Mutating a minibinder against an RpiB/LacA/LacB family sugar-phosphate isomerase

The target is an RpiB/LacA/LacB family sugar-phosphate isomerase from the Terrabacteria group, possibly a single domain of it.

Target sequence: MASDAVGGAMLDATLALLPDSIVYERAAPPSENYAWVAREVCHLVKESEGVRGFLVCGTGIGMAITANRISGVRAAVCHDIYSVERSILSNDCQVLCMGARVIAPESAARLLQHWMTLTFQGDGPSAWKVGQIDA

Starting minibinder: MTPRERRRLYRLVIRMNRAVRRQARENGPSGGRAPGRVLSEVGEDSSARELLQALRILRRLQRTDPALRDVLARAAR

All structures and outcomes here are computer predictions, and none has been checked by experiment.

1. With N17Q and L39F, computed binding goes down. In the parent, the starting design, helical Asn17 hydrogen-bonds to the backbone of target Asp20 and Ile22, while Leu39, on the binder's strand, nestles against target Ile22, Tyr24, Phe54 and Met116. Both replacements are larger and may fit poorly, but the variant cannot be placed reliably.

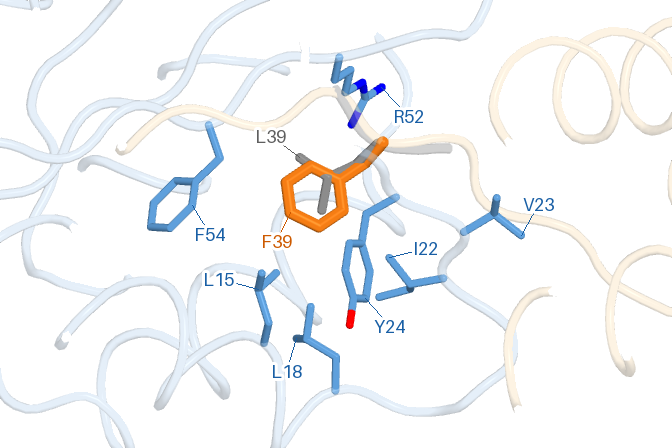
L39F near target Ile22, Tyr24 and Phe54, with the old side chain gray, the new one orange and target residues blue. These views use one predicted model apiece and draw its polar contacts as dashes; a bond that most other predictions lack is treated as absent in the text.

2. R49Y with R60V is expected to be a weaker binder. From the binder's second helix, Arg49 and Arg60 form salt bridges with target Glu49 and Glu25, respectively. Neutral replacements cannot pair these charges, a plausible cost, though the new arrangement is uncertain.

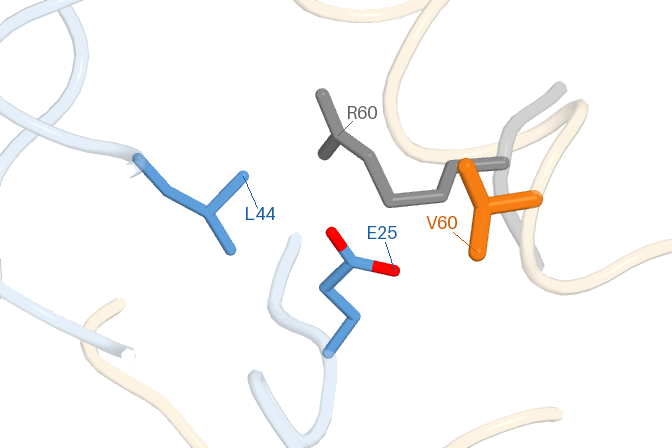
R60V overlaid on the parent's pose, near target Glu25 and Leu44.

3. Combining P35V and R37A lowers computed binding. The parent's loop residue Pro35 rests against target Val37 and Met63, and its strand residue Arg37 lies along target Leu11 and Leu15 and pairs with Asp12. Valine loosens the backbone and alanine gives up reach, but no dependable complex emerges to show which matters.

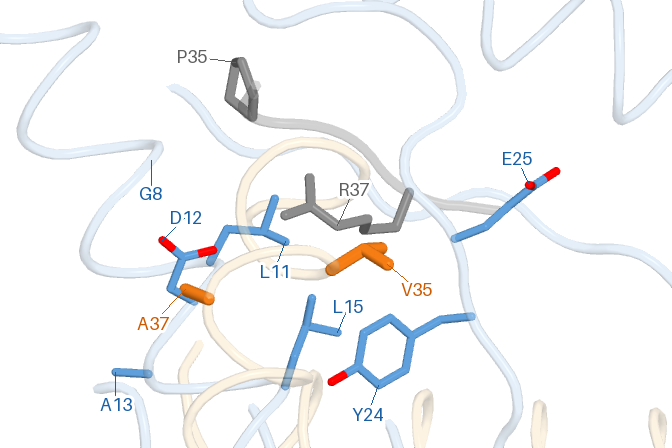
R37A and P35V overlaid on the parent's pose, near target Leu11, Asp12 and Leu15.

4. The V38F, V42Y variant is expected to bind more weakly. Binder Val38 sits among target Val41, Leu44 and Val51, and binder Val42 meets target Ser21 just past the strand. Both also make backbone hydrogen bonds to the target, which the new rings might disturb, although their placement is unresolved.

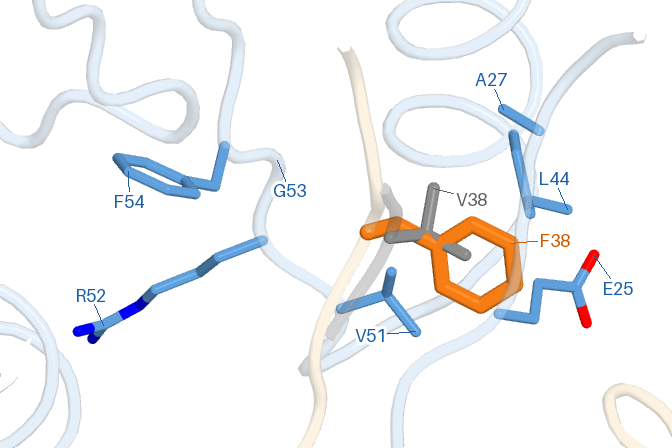
V38F near target Glu25, Leu44 and Val51.

5. Computed binding falls with G32A and L39D, leaving no trustworthy pose. The binder's loop residue Gly32 only grazes the target helix around Gly8, whereas its Leu39 occupies a hydrophobic patch. Burying aspartate's charge there is the likelier problem.

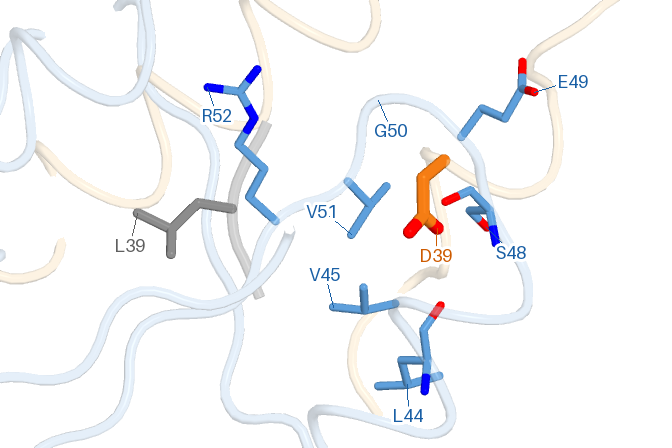
L39D overlaid on the parent's pose, near target Val45, Val51 and Arg52.

6. L39R plus L58I gives what is expected to be a weaker binder, with an uncertain position on the target. Arginine brings a positive charge to binder Leu39's nonpolar surroundings, which probably suit neither sign. Isoleucine's different branching could also alter how the binder's second helix leans on target Val23.

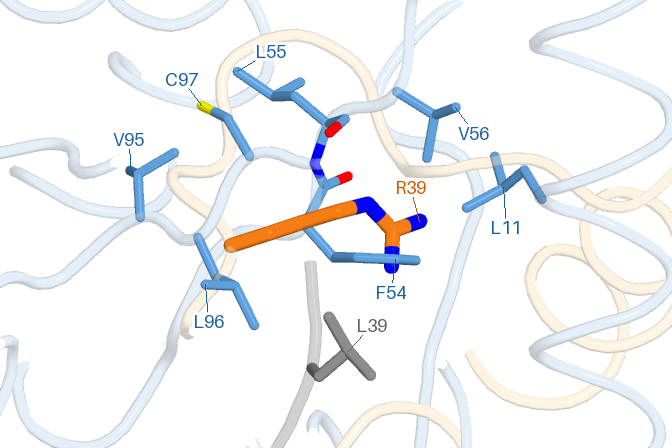
L39R overlaid on the parent's pose, near target Leu11, Phe54 and Val56.

7. R37Y and V38H leave computed binding about the same. Binder Tyr37 covers the same surface as arginine, including target Leu11, Leu15 and Tyr24, losing both the salt bridge to target Asp12 and an unfavorable approach to the positive target Arg26. Binder His38 trades target Val51 for Ala27, and binder Arg21 gains a hydrogen bond to target Tyr24. Backbone bonds to target Phe54 and Glu25 survive, suggesting that strand pairing matters more than these particular side chains. The parent stays.

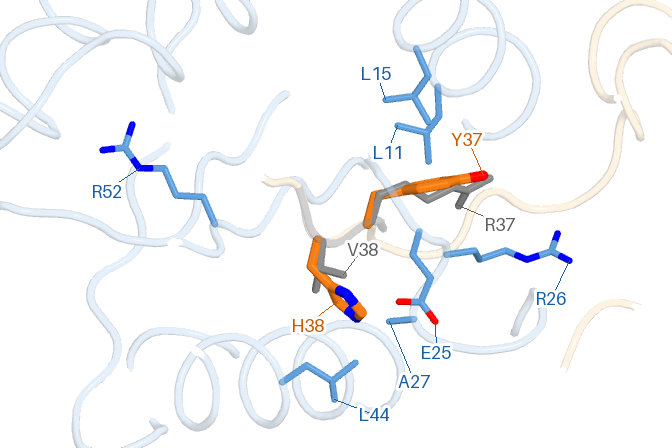
R37Y and V38H near target Leu11, Leu15, Arg26 and Leu44.

8. N17V together with I57R sends computed binding down. Valine cannot make binder Asn17's side-chain hydrogen bonds, and arginine puts a charge where binder Ile57 lies across target Val23, Tyr24 and Glu25. Either could be responsible, as the model finds no convincing arrangement.

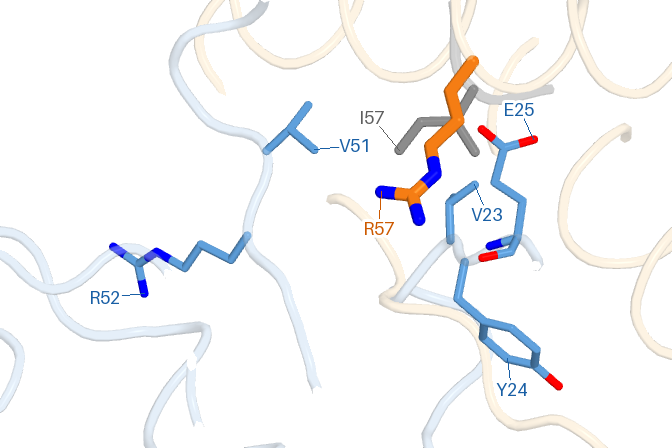
I57R overlaid on the parent's pose, near target Val23, Tyr24 and Glu25.

9. A design carrying N17I and L39Y is expected to be a weaker binder. Its pose is unclear, but the chemistry echoes earlier rounds: binder position 17 loses the amide that grips the target backbone, and position 39 takes a ring that may be too bulky for leucine's site.

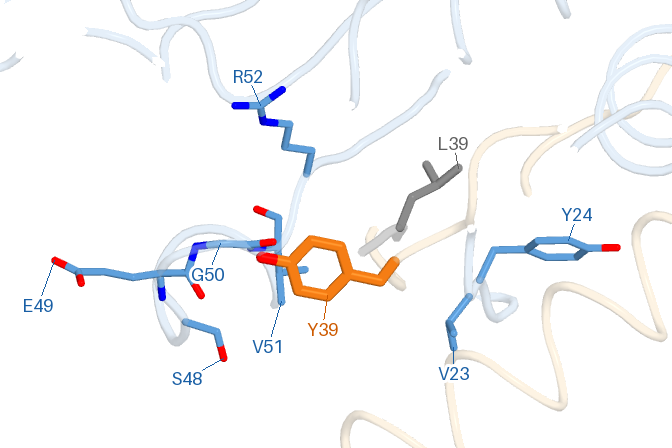
L39Y overlaid on the parent's pose, near target Val23, Tyr24 and Arg52.

10. With G32S and L39I, computed binding goes up. Binder Ile39 keeps the backbone bond to target Arg52 and the contacts with Phe54 and Met116, while exchanging Ile22, Tyr24 and Gly53 for Leu112. Binder Ser32 merely brushes target Asp12 and Arg26. Isoleucine is hydrophobic and favors strands, which may explain the gain, though serine could contribute. Both mutations enter the new parent.

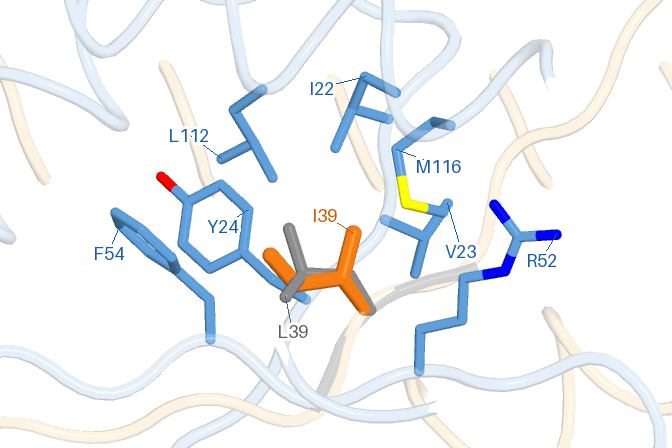
L39I near target Phe54, Leu112 and Met116.

11. R21Y and E41D reduce computed binding. Arg21, on the binder's first helix, hydrogen-bonds to the backbone of target Leu15, Leu18 and Pro19 and forms a salt bridge with Asp20. Tyrosine bonds to the backbone of target Pro19 and Ile22 but cannot pair the charge, a possible cause of the drop. Binder Asp41 hydrogen-bonds to target Ser21, which glutamate only rested against. Elsewhere, binder Val42 reaches target Val23, while binder Arg37 and Arg60 lose their packing against target Glu25.

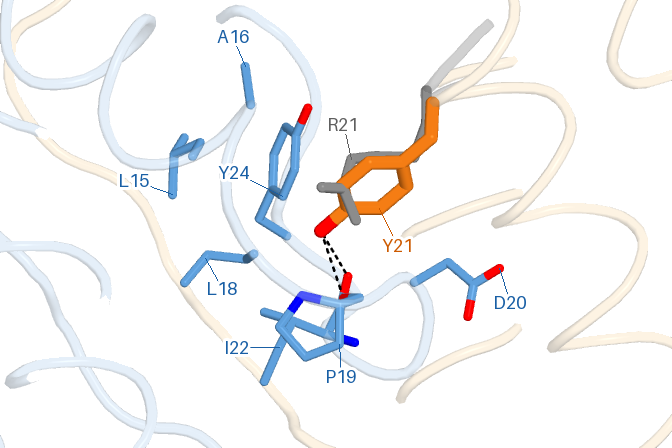
R21Y near target Leu15, Pro19, Asp20 and Tyr24.

12. N17I paired with I57Y is expected to be a much weaker binder, and no credible complex is predicted. The hydrogen bonds from binder Asn17's side chain are again forfeited, and tyrosine may crowd the place where binder Ile57 meets target Val23 and Glu25.

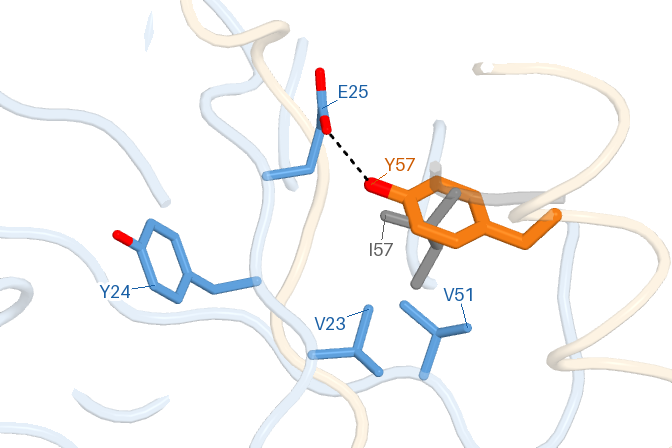
I57Y near target Val23, Tyr24 and Glu25.

13. Computed binding drops sharply with N17F and A34K. Phenylalanine offers no polar group in place of binder Asn17's amide. The binder's loop residue Ala34 lies against target Arg26 and Pro30, so lysine could add crowding and repulsion, although the variant's geometry is uncertain.

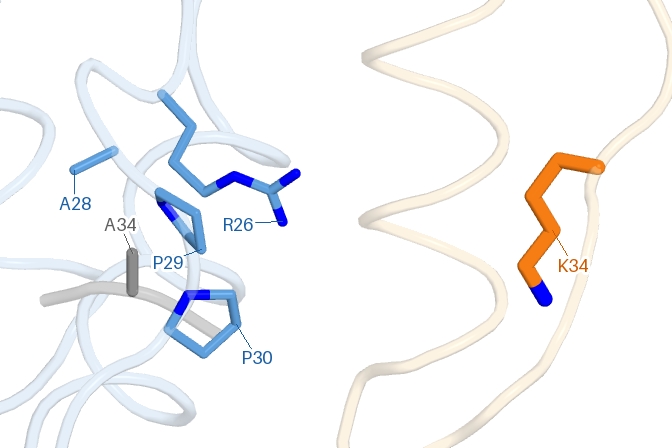
A34K overlaid on the parent's pose, near target Arg26 and Pro30.

14. I39A and L61Y take computed binding far down, with no reliable placement. Alanine is probably too short to replace binder Ile39 against target Phe54, Leu112 and Met116. Tyrosine also adds bulk where Leu61, on the binder's second helix, touches target Glu25.

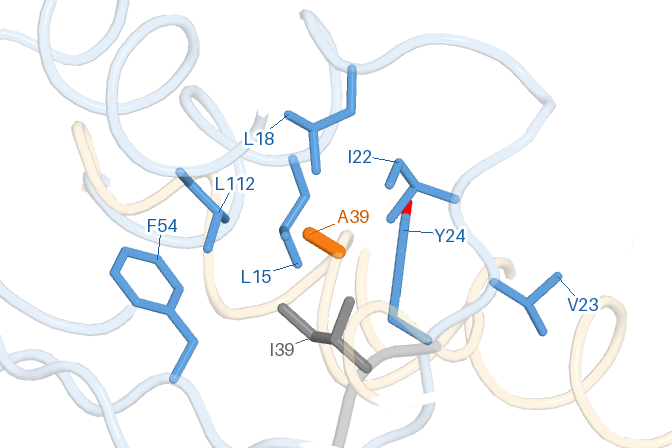
I39A overlaid on the parent's pose, near target Tyr24, Phe54 and Leu112.

15. The R21K, V38E variant is expected to bind far more weakly. Lysine keeps binder Arg21's charge but lacks the broad guanidinium group that spans the target backbone at Leu15, Leu18 and Pro19. Glutamate brings a charge to binder Val38's site beside target Val41, Leu44 and Val51. Both costs are plausible, but the pose is too doubtful to distinguish them.

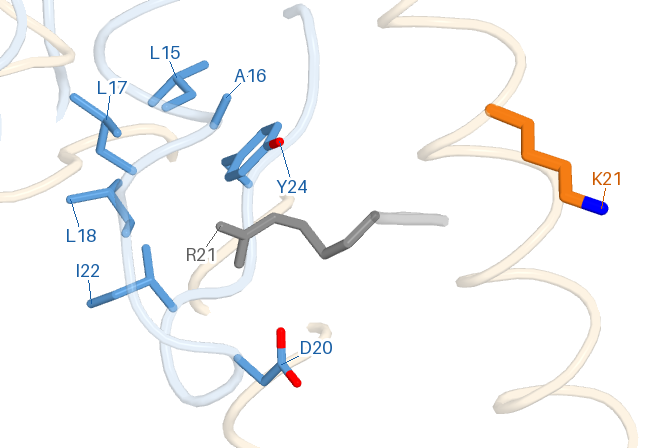
R21K overlaid on the parent's pose, near target Leu15, Leu18 and Asp20.

16. V13F with P35T brings a large fall in computed binding and an unresolved complex. Binder Val13 scarcely reaches target Val23, whereas binder Pro35 fits against target Gly7, Val37 and Met63 and makes a backbone bond to Val56. As in round 3, losing proline's rigidity may unsettle the entry to the binder's strand.

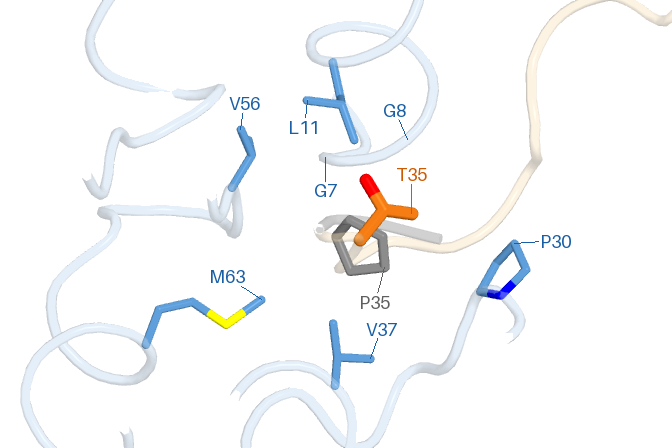
P35T near target Gly7, Val37, Val56 and Met63.

17. I14R plus R37P is expected to be a far weaker binder. Binder Ile14 only skims target Asp20 and Ser21, but binder Arg37 hydrogen-bonds through its backbone to target Phe54. Proline has no backbone NH and distorts strands, so it probably disrupts the pairing, though the prediction gives no firm pose.

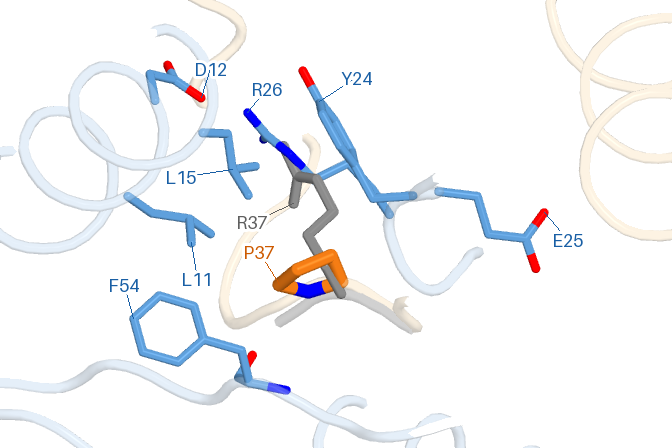
R37P near target Leu11, Arg26 and Phe54.

18. Under R37A and I39S, computed binding goes down steeply, and the binder's position is uncertain. Alanine cannot reach binder Arg37's partners, target Leu11, Asp12 and Leu15. Small, polar serine likely leaves binder Ile39's hydrophobic site by target Leu112 and Met116 unfilled.

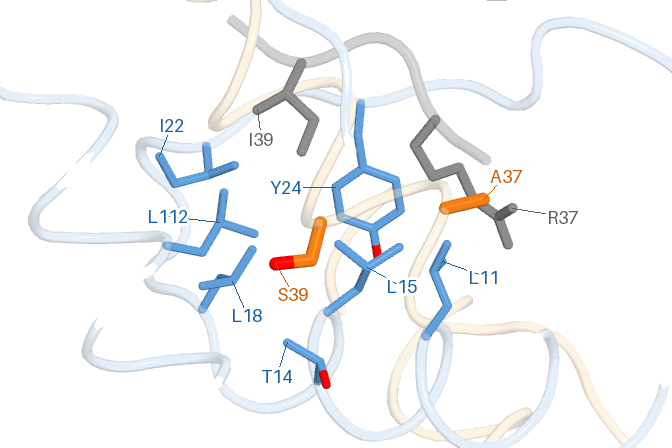
R37A and I39S overlaid on the parent's pose, near target Leu11, Leu15 and Leu112.

19. R37A with S40V is expected to be a much stronger binder. Binder Ala37 retains the backbone bond to target Phe54 and the contact with Arg26, but gives up Leu11, Asp12, Leu15, Tyr24 and Glu25. Binder Arg33 takes over the Asp12 salt bridge, and the loop gains hydrogen bonds from binder Ser32 to target Ala27 and from binder Arg33 to target Arg26. Binder Val40 keeps serine's backbone bond to target Val23 and adds packing against Val51. Alanine may make room for the loop while valine steadies the strand, but neither is tested alone. This also suggests that the losses in rounds 3 and 18 owe more to the accompanying mutations. Both mutations are kept.

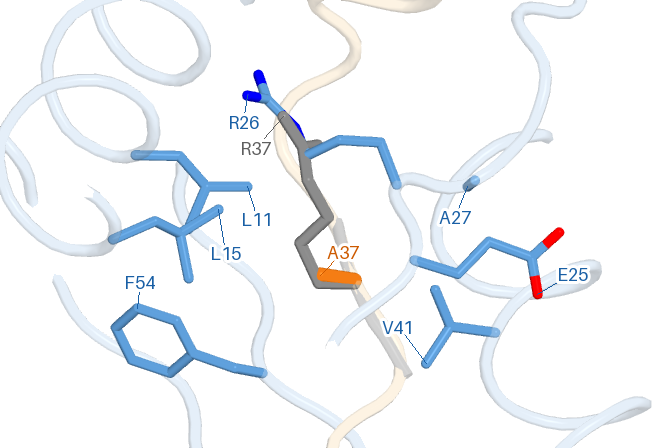
R37A near target Leu11, Leu15, Arg26 and Phe54.

The best design overall comes from round 19 and carries G32S, R37A, L39I and S40V. It has a confidently modelled interface and is expected to be a much stronger binder than the starting design.

Final sequence: MTPRERRRLYRLVIRMNRAVRRQARENGPSGSRAPGAVIVEVGEDSSARELLQALRILRRLQRTDPALRDVLARAAR

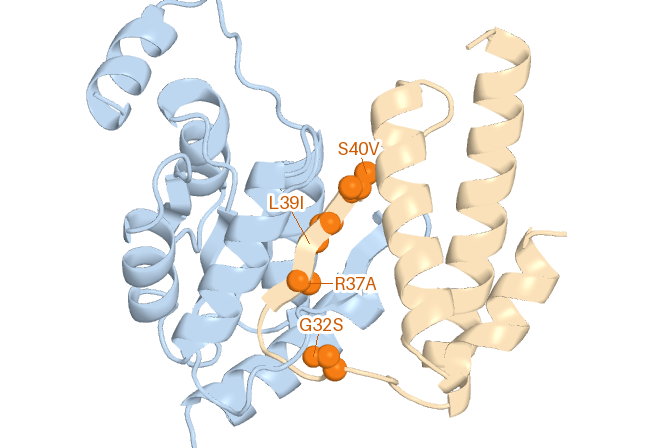
The whole final complex, with the target pale blue, the binder pale orange and the side chains that differ from the start as orange spheres.

The predictions favor a binder strand, spanning positions 36 to 41, that pairs by its backbone with target Val23, Glu25 and Ala27 on one side and Arg52 and Phe54 on the other. Binder position 39 does best with a branched aliphatic side chain, here isoleucine against target Leu112 and Met116. Valines at 38 and 40 suit the nonpolar surface around target Val51, although histidine is tolerated at 38 alongside Tyr37. Position 37 accommodates arginine, tyrosine or alanine, with alanine in the best design.

Around the strand, the predictions favor keeping binder Asn17 and Arg21 to hydrogen-bond with the target backbone around Asp20, Pro35 against target Val37 and Met63, and Ile57 over target Val23. Binder arginines at 33, 49 and 60 complement target Asp12, Glu49 and Glu25. The changes to avoid are charged, aromatic or very small residues at 39, proline at 37, glutamate at 38, and the loss of Asn17, Arg21 or Pro35. Because every mutation comes paired with another, these single-position preferences remain inferences.